Designing an antibody against a clam FAM136A-like protein

The target is a FAM136A-like protein from the Veneridae, a family of clams, and this sequence may cover just one domain of it.

Target sequence: MEEISDRVQKATTKIFTELDRDLIRQMQGDMHRCSAKCCDVKTSGLDDVQRCVENCSIPLTQAQNFMQQEVENFQDRLNRCAKDCQDKLRDNLPSTPAESQMVQFRKELESCVSSCADDHIRKLPDLAKRLKSNISSMK

The site is a helical surface that mixes hydrophobic side chains with polar and acidic ones. The binder is an antibody Fv, made of VH and VL.

Starting design: VH: EVQLVESGGGLVKPGGSLRLSCAASGYLFLFFQIHWVRQAPGKGLEWIGYIFPYNGTPHYNEKFKTRFTISVDKAKNSAYLQMNSLRAEDTAVYYCTRLRLSHKSFDYWGQGTLVTVSS VL: DIQMTQSPSSLSASVGDRVTITCRASEDIYKALAWYQQKPGKVPKLLIYDASTLHTGVPSRFSGTGSGTDYTLTISSLQPEDVATYFCQQAKSLPFTFGQGTKLEIK

Computed backbone of the complex, before any changes:
């Protein structure tokens, strides 16, 4: 189970590290440049400058929230797949399973969960494409 | 399933130090903030701080910033709370908990570990 | 820091009663509010987030409402297993802060 978890975490980390390098850092730079312009307005009140600076963060905040929501959704889907494995295999166990039956159950469960992980890792390039497309449209 | 397990609590004298551990499993550890919250016996809940394992950056309630340090070991899927210069008022059950950021709420809690600071 | 004030600090009610617990923030928290249930000797469990959204697996007799500074947790028909202390928590800004708790007992 730890090997399976490591595989999924490495695959997801690669995707989000590339997204940070390729897109999010530029958006953060844009936010800071926007905030600097807010401070150049000498006739604005203190509250007006603060509101201007807050508005500059909206595109980056939207992108970060979208990324986090997609990570959480990915985790939820993977968890549901793994739980389905457990439920299906438990339904085939007798009420008092022998040790050999528990050994086979654990082996089959690990295989089923590994298949869940592989299936979801295979979808990560499509997820990455959607993330880049949606975040690029945020201004 | 998601599990958080605290350990490292115990009895310590005032001025002493203690390191708490939070072992996480069943989810993408790097992408969820781990928060530390404590509860003094018979009292309410007090937020200590958090760490985001992805970038390793901790944030603290100012009350604890000089005495407590939060860290993470990504290889072990674990977070730590190093507590120094302990005082009697630090006696509490210490929880690690996971933040679901899109919901702005703590969706999984460990069972807690008791820290008792007494002469 | 945002202060969270719960009321009442304790209450007793009968099975089947409608129970209301309130939480007031010292400033607008924009519905960034969660409710937790802590049964005796147990850890806190999330009931409601975003002021009104029920967490997965929480019975429908629990509901939340509110905006601005004033928020309410309601149990529409109290059950014996609802004996617990209830906490609100604001998630608008750090440090996150909790109400002092409301202890709910059955008469």
């Amino acid at each position: 189970m730890e090997e399976i978890s490591d595989r999924v975490q490495k695959a997801t980390t690669k995707i989000f590290t590339e997204l940070d390098r390729d897109l999010i850092r530029q958006m953060q730079g844009d936010m800071h440049r926007c905030s600097a312009k807010c401070c150049d307005v000498k006739t604005s009140g203190l509250d007006d400058v603060q509101r201007c600076v807050e508005n500059c963060s909206i595109p980056l905040t939207q992108a970060q929230n979208f990324m986090q929501q997609e990570v959480e959704n990915f985790q939820d889907r993977l968890n549901r797949c793994a739980k389905d494995c457990q439920d299906k295999l438990r339904d085939n166990l007798p009420s008092t399973p022998a040790e050999s039956q528990m050994v086979q159950f654990r082996k089959e469960l690990e295989s089923c969960v590994s298949s869940c992980a592989d299936d979801h890792i295979r979808k990560l390039p499509d997820l990455a494409k959607r993330l880049k497309s949606n975040i690029s449209s945020m201004k | 399933e998601v599990q958080l397990v605290e350990s490292g609590g115990g009895l310590v004298k005032p001025g002493g130090s203690l390191r708490l551990s939070c072992a996480a499993s069943g989810y993408l550890f790097l992408f969820f903030q781990i928060h530390w919250v404590r509860q003094a016996p018979g009292k309410g809940l007090e937020w200590i701080g958090y760490i985001f394992p992805y970038n390793g950056t901790p944030h603290y309630n100012e009350k604890f910033k000089t005495r407590f340090t939060i860290s993470v070991d990504k290889a072990k899927n674990s977070a730590y709370l190093q507590m120094n210069s302990l005082r009697a008022e630090d006696t509490a059950v210490y929880y690690c908990t996971r933040l679901r950021l899109s919901h702005k709420s703590f969706d999984y809690w460990g069972q807690g570990t008791l820290v008792t600071v007494s002469s | 820091d945002i202060q969270m004030t719960q009321s009442p600090s304790s209450l007793s009610a009968s099975v089947g009663d409608r129970v209301t617990i309130t939480c007031r923030a010292s400033e607008d928290i924009y519905k960034a509010l969660a409710w937790y249930q802590q049964k005796p000797g147990k850890v806190p469990k999330l009931l409601i987030y975003d002021a009104s959204t029920l967490h997965t697996g929480v019975p429908s007799r629990f509901s939340g409402t509110g905006s601005g500074t004033d928020y309410t947790l309601t149990i529409s028909s109290l059950q014996p297993e609802d004996v617990a202390t209830y906490f609100c928590q604001q998630a608008k800004s750090l440090p996150f802060t909790f109400g002092q708790g409301t202890k709910l007992e059955i008469k």

Every structure and binding outcome here is computed, not measured. Each candidate is built from the best design so far, the template, and compared with it. Numbering runs sequentially along each chain. Binder residues are marked VH, and unmarked residues belong to the target.

1. VH F31, in CDR-H1, rests against T12, T13, F16 and V71. Does F to I at position 31 sacrifice binding strength? Yes, predicted strength falls sharply, and the template stays. No reliable pose emerges, so any explanation is tentative, but isoleucine branches close to the backbone and may fit this patch poorly.

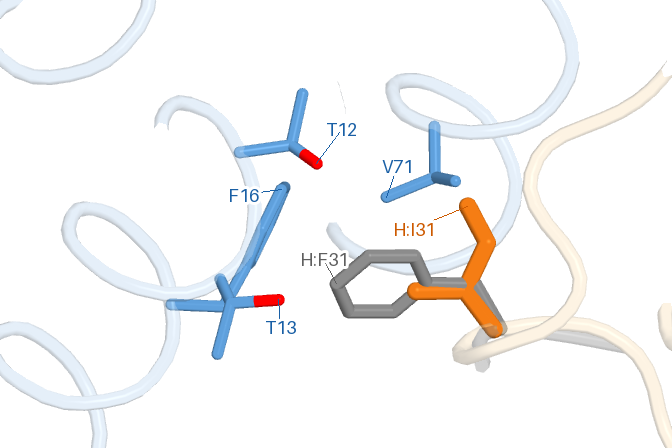
F to I at VH position 31, overlaid on the template's pose near T12, T13, F16 and V71, with the old side chain gray, the new one orange and target residues blue. The close-ups each come from a single predicted structure, whose polar contacts are dashed; a bond that most other predictions lack is treated as absent in the text.

2. VH L99, in CDR-H3, makes no consistent contact with the target. The verdict on L to F at position 99? Beneficial in the prediction, and this becomes the template. The new ring only grazes E72, but VH Y54 now packs against F16. The benefit may be indirect, with the larger residue adjusting how the loops sit.

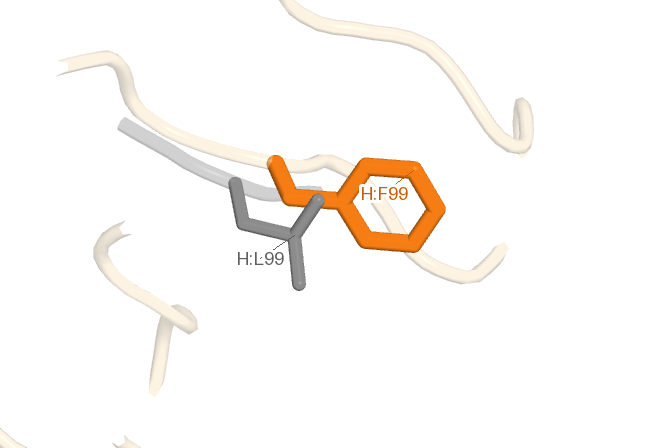
L to F at VH position 99, with no target residue near enough to draw.

3. VH F32 lies against E72 and Q75, and VH F52, in CDR-H2, against Q68. What happens to binding with F to A at position 32 and F to S at position 52? It probably deteriorates a great deal, so neither is kept. The alanine just brushes Q68, the serine has no stable partner, and VH F29 loses its backbone hydrogen bond to Q9. Removing two rings likely costs buried surface, though this pair cannot apportion the loss.

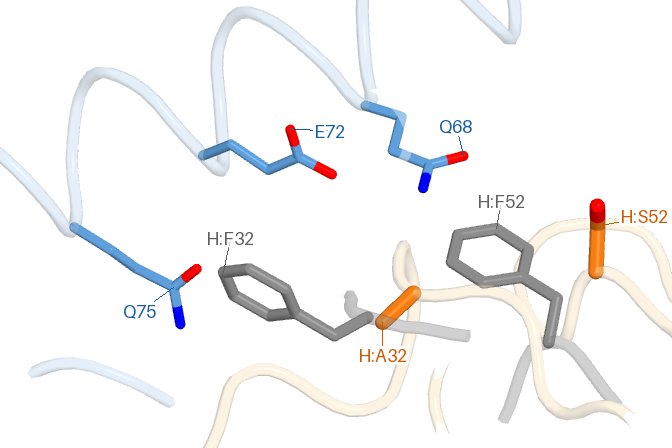
F to A at VH position 32 and F to S at 52, with Q68, E72 and Q75.

4. VH F32 covers E72 and Q75, while VH Y54 packs on F16 and hydrogen-bonds to its backbone. Does combining F to R at position 32 with Y to R at position 54 sacrifice strength? Yes, the predicted loss is large, and the template stands. The model finds no trustworthy pose. Despite acidic residues nearby, flexible charged chains may be poor replacements for one or both rings.

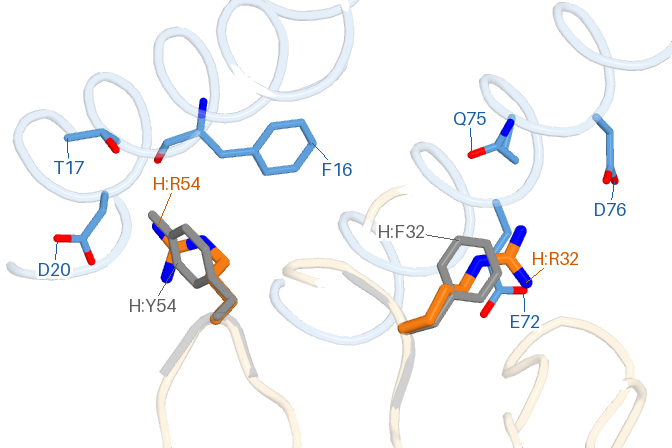
F to R at VH position 32 and Y to R at 54, overlaid on the template's pose near F16, T17, D20, E72, Q75 and D76.

5. In CDR-H3, VH L101 packs against N65 and Q68, VH S102 hydrogen-bonds to E72, and both backbones also bond to E72. The verdict on L to V at position 101 with S to K at position 102? Predicted to be beneficial, and both enter the template. Valine keeps the leucine's contacts. Lysine gives up the side-chain bond to E72 but gains a hydrogen bond to N73 and a salt bridge with D76, while VH Q33 picks up bonds to N65 and Q68. The charge pairing is a plausible cause, but neither substitution is tested alone.

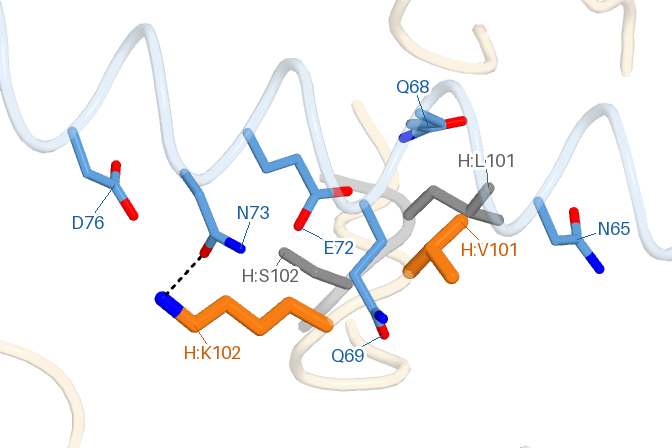
L to V at VH position 101 and S to K at 102, with N65, Q68, Q69, E72, N73 and D76.

6. VH Q33 hydrogen-bonds to N65 and, through its backbone, to Q68. What happens to binding with Q to N at position 33? It probably stays level, and the template keeps its glutamine. The shorter amide bonds to Q68 alone. VH L28, F29 and L30 gain contacts around V8 and Q9, while packing on Q64, M67 and V71 is lost elsewhere, which looks like an even trade.

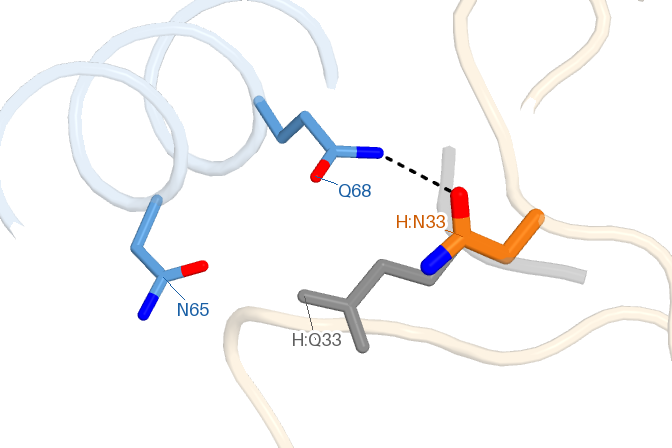
Q to N at VH position 33, with N65 and Q68.

7. VH N55, in CDR-H2, forms a hydrogen bond with Q64. Does N to L at position 55 sacrifice strength? No, predicted strength improves, making this the template. Leucine packs against L60 and Q64, VH Y50 now hydrogen-bonds to Q64, and VH Q33 adds a bond to Q68. The design seems to gain hydrophobic contact without leaving Q64 short of a polar partner.

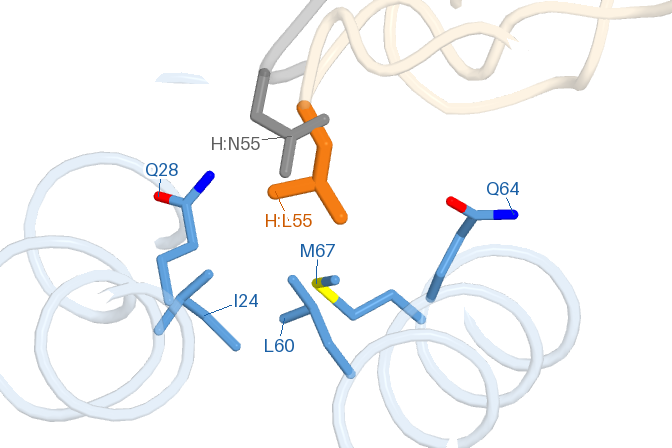
N to L at VH position 55, with I24, Q28, L60, Q64 and M67.

8. VH L30 only skims T13, while VH F31 packs against T12, F16 and V71. The verdict on L to K at position 30 with F to L at position 31? Neutral by prediction, so the template is unchanged. Lysine stays peripheral, and leucine holds F16 and V71 but not T12. VH Y54 gains contacts with D20 and I24 as VH L28 loses F74 and Q75. Given the earlier isoleucine result, shape may matter more than aromaticity at position 31.

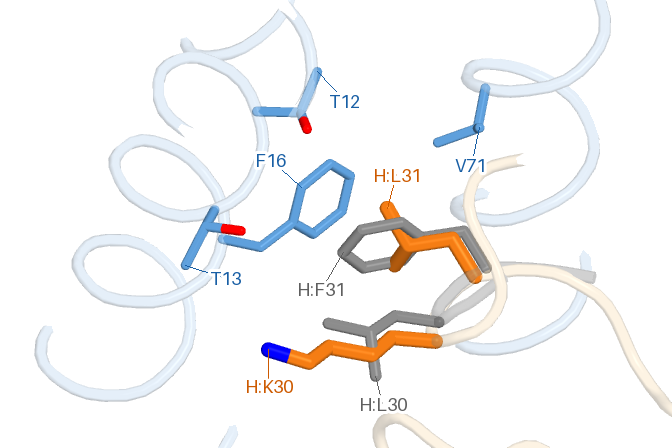
L to K at VH position 30 and F to L at 31, with T12, T13, F16 and V71.

9. VH F52 now spans Q64, M67 and Q68. What happens to binding with F to S at position 52 alone? It probably deteriorates, and the phenylalanine stays. Serine reaches only Q64, and VH Q33 loses a bond to Q68. A small polar side chain apparently cannot cover this stretch of helix, which may explain part of the loss in candidate 3.

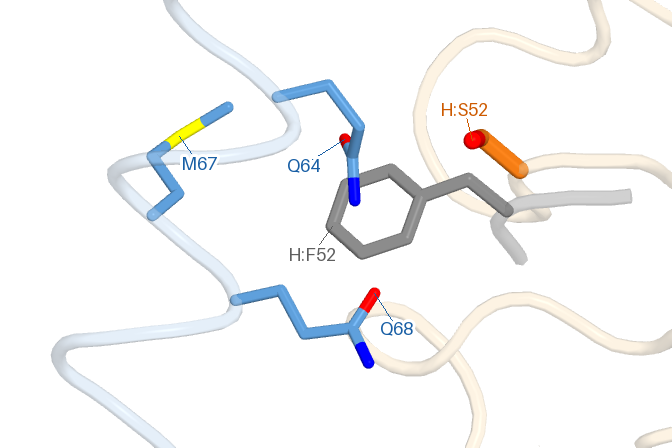
F to S at VH position 52, with Q64, M67 and Q68.

10. VH L28, in CDR-H1, sits among Q9, V71, F74 and Q75, its backbone bonded to Q75, while VH F52 covers Q64, M67 and Q68. Does L to D at position 28 with F to Y at position 52 sacrifice strength? Yes, modelled binding weakens, and neither is adopted. Aspartate makes only glancing contact with Q9 and Q75, and tyrosine loses M67. A charge probably suits the hydrophobic V71 and F74 poorly, but either substitution could be responsible.

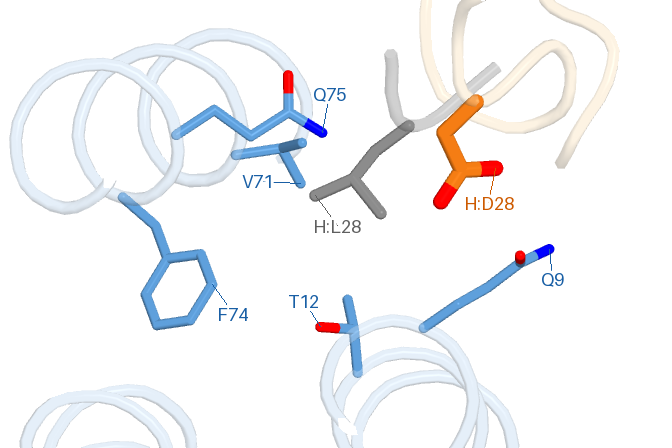
L to D at VH position 28, with Q9, T12, V71, F74 and Q75.

11. VH F31 contacts T12, F16 and V71, and VH Y54 packs on F16 and M67 while bonding to the F16 backbone. The verdict on F to P at position 31 with Y to R at position 54? Strongly detrimental in the prediction, so the template holds. Proline keeps V71 and shows a backbone bond to Q64, while arginine hardly reaches D20 and Q64. Neither packs on F16, and uncovering that ring is a likely cost of the pair.

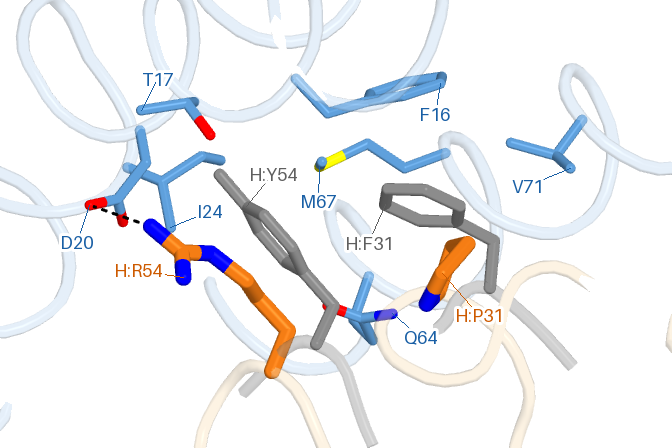
F to P at VH position 31 and Y to R at 54, with F16, T17, D20, I24, Q64, M67 and V71.

12. Again VH L28 lies among Q9, V71, F74 and Q75, and VH F52 across Q64, M67 and Q68. What happens to binding with L to F at position 28 and F to Y at position 52? It probably deteriorates, leaving the template in place. Phenylalanine adds V8 but loses the backbone bond to Q75. Tyrosine bonds to the Q64 backbone but again misses M67, and VH Q33 and VH Y50 each lose a hydrogen bond. Appearing in two weaker candidates makes the tyrosine a suspect, though it is never isolated.

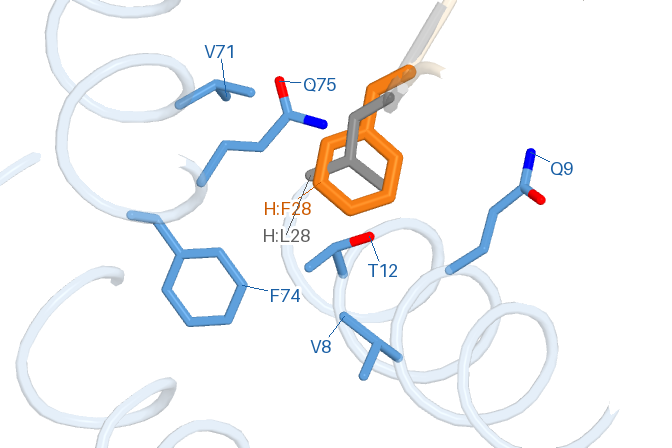
L to F at VH position 28, with V8, Q9, T12, V71, F74 and Q75.

13. VH Y54 touches F16 and M67 and bonds to the F16 backbone, while VH R100, in CDR-H3, forms salt bridges with E72 and D76. Does Y to F at position 54 with R to G at position 100 sacrifice strength? No, predicted strength is roughly preserved, and the template remains. Phenylalanine packs on F16 and D20, and glycine merely grazes Q68 and E72. Neither the hydroxyl nor the arginine looks essential, perhaps because VH K102 still supplies positive charge, although the two substitutions could offset each other.

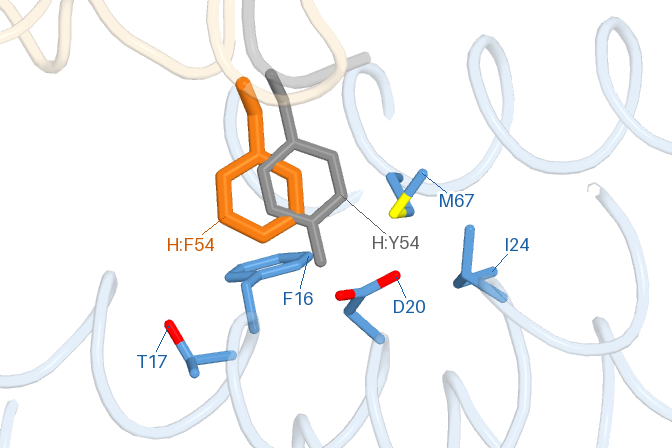
Y to F at VH position 54, with F16, T17, D20, I24 and M67.

14. VH V101 packs against N65 and Q68, and VH K102 pairs with N73 and D76. The verdict on V to G at position 101 with K to S at position 102? Predicted to be detrimental, so both are discarded. The backbone bonds to E72 survive, and serine adds its own, but the valine's packing and the lysine's partners are gone. VH Q33 also loses bonds to N65 and Q68. Backbone anchoring seems unable to make up for these side chains.

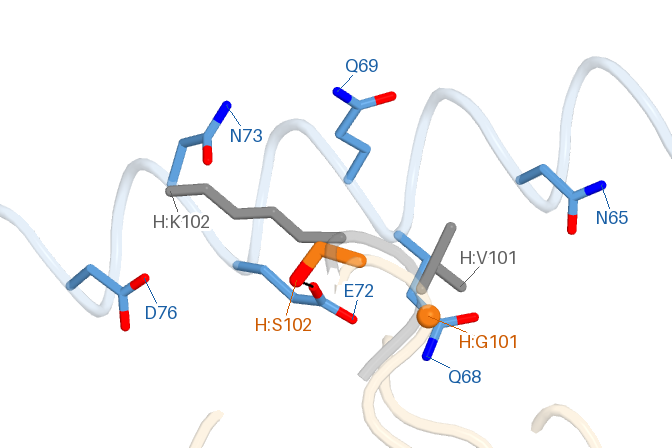
V to G at VH position 101 and K to S at 102, with N65, Q68, Q69, E72, N73 and D76.

The best design overall is candidate 7, which has a confidently modelled interface and is predicted to bind far better than the start. Its VH carries N to L at position 55, L to F at 99, L to V at 101 and S to K at 102, and its VL is unchanged.

Final design: VH: EVQLVESGGGLVKPGGSLRLSCAASGYLFLFFQIHWVRQAPGKGLEWIGYIFPYLGTPHYNEKFKTRFTISVDKAKNSAYLQMNSLRAEDTAVYYCTRFRVKHKSFDYWGQGTLVTVSS VL: DIQMTQSPSSLSASVGDRVTITCRASEDIYKALAWYQQKPGKVPKLLIYDASTLHTGVPSRFSGTGSGTDYTLTISSLQPEDVATYFCQQAKSLPFTFGQGTKLEIK

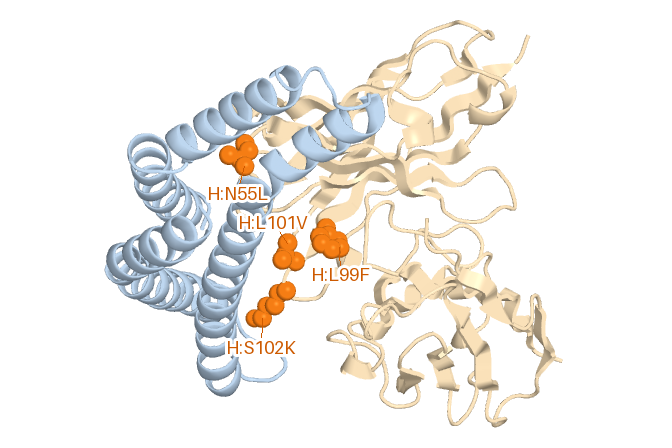
The whole final complex, with the target pale blue, the binder pale orange and side chains that differ from the start as orange spheres.

So what does this target want? The predictions favor broad hydrophobic coverage from VH: leucine at 28 against V71 and F74, phenylalanine or possibly leucine at 31 against F16 and V71, phenylalanine at 52 across M67, an aromatic ring at 54 on F16, and leucine at 55 reaching L60. Phenylalanine at 32 appears worth keeping, though it is only ever replaced in pairs.

On the polar part of the site, they favor an amide at VH 33 near Q68, and a CDR-H3 whose backbone bonds to E72, with phenylalanine at 99, a modest hydrophobic residue at 101 and lysine at 102 facing D76. VH positions 30 and 100 look more forgiving. The predictions argue against isoleucine at VH 31 and serine at 52. On the weaker evidence of paired substitutions, they also disfavor aspartate or phenylalanine at 28, proline at 31, alanine or arginine at 32, tyrosine at 52, arginine at 54, and trimming 101 and 102 together.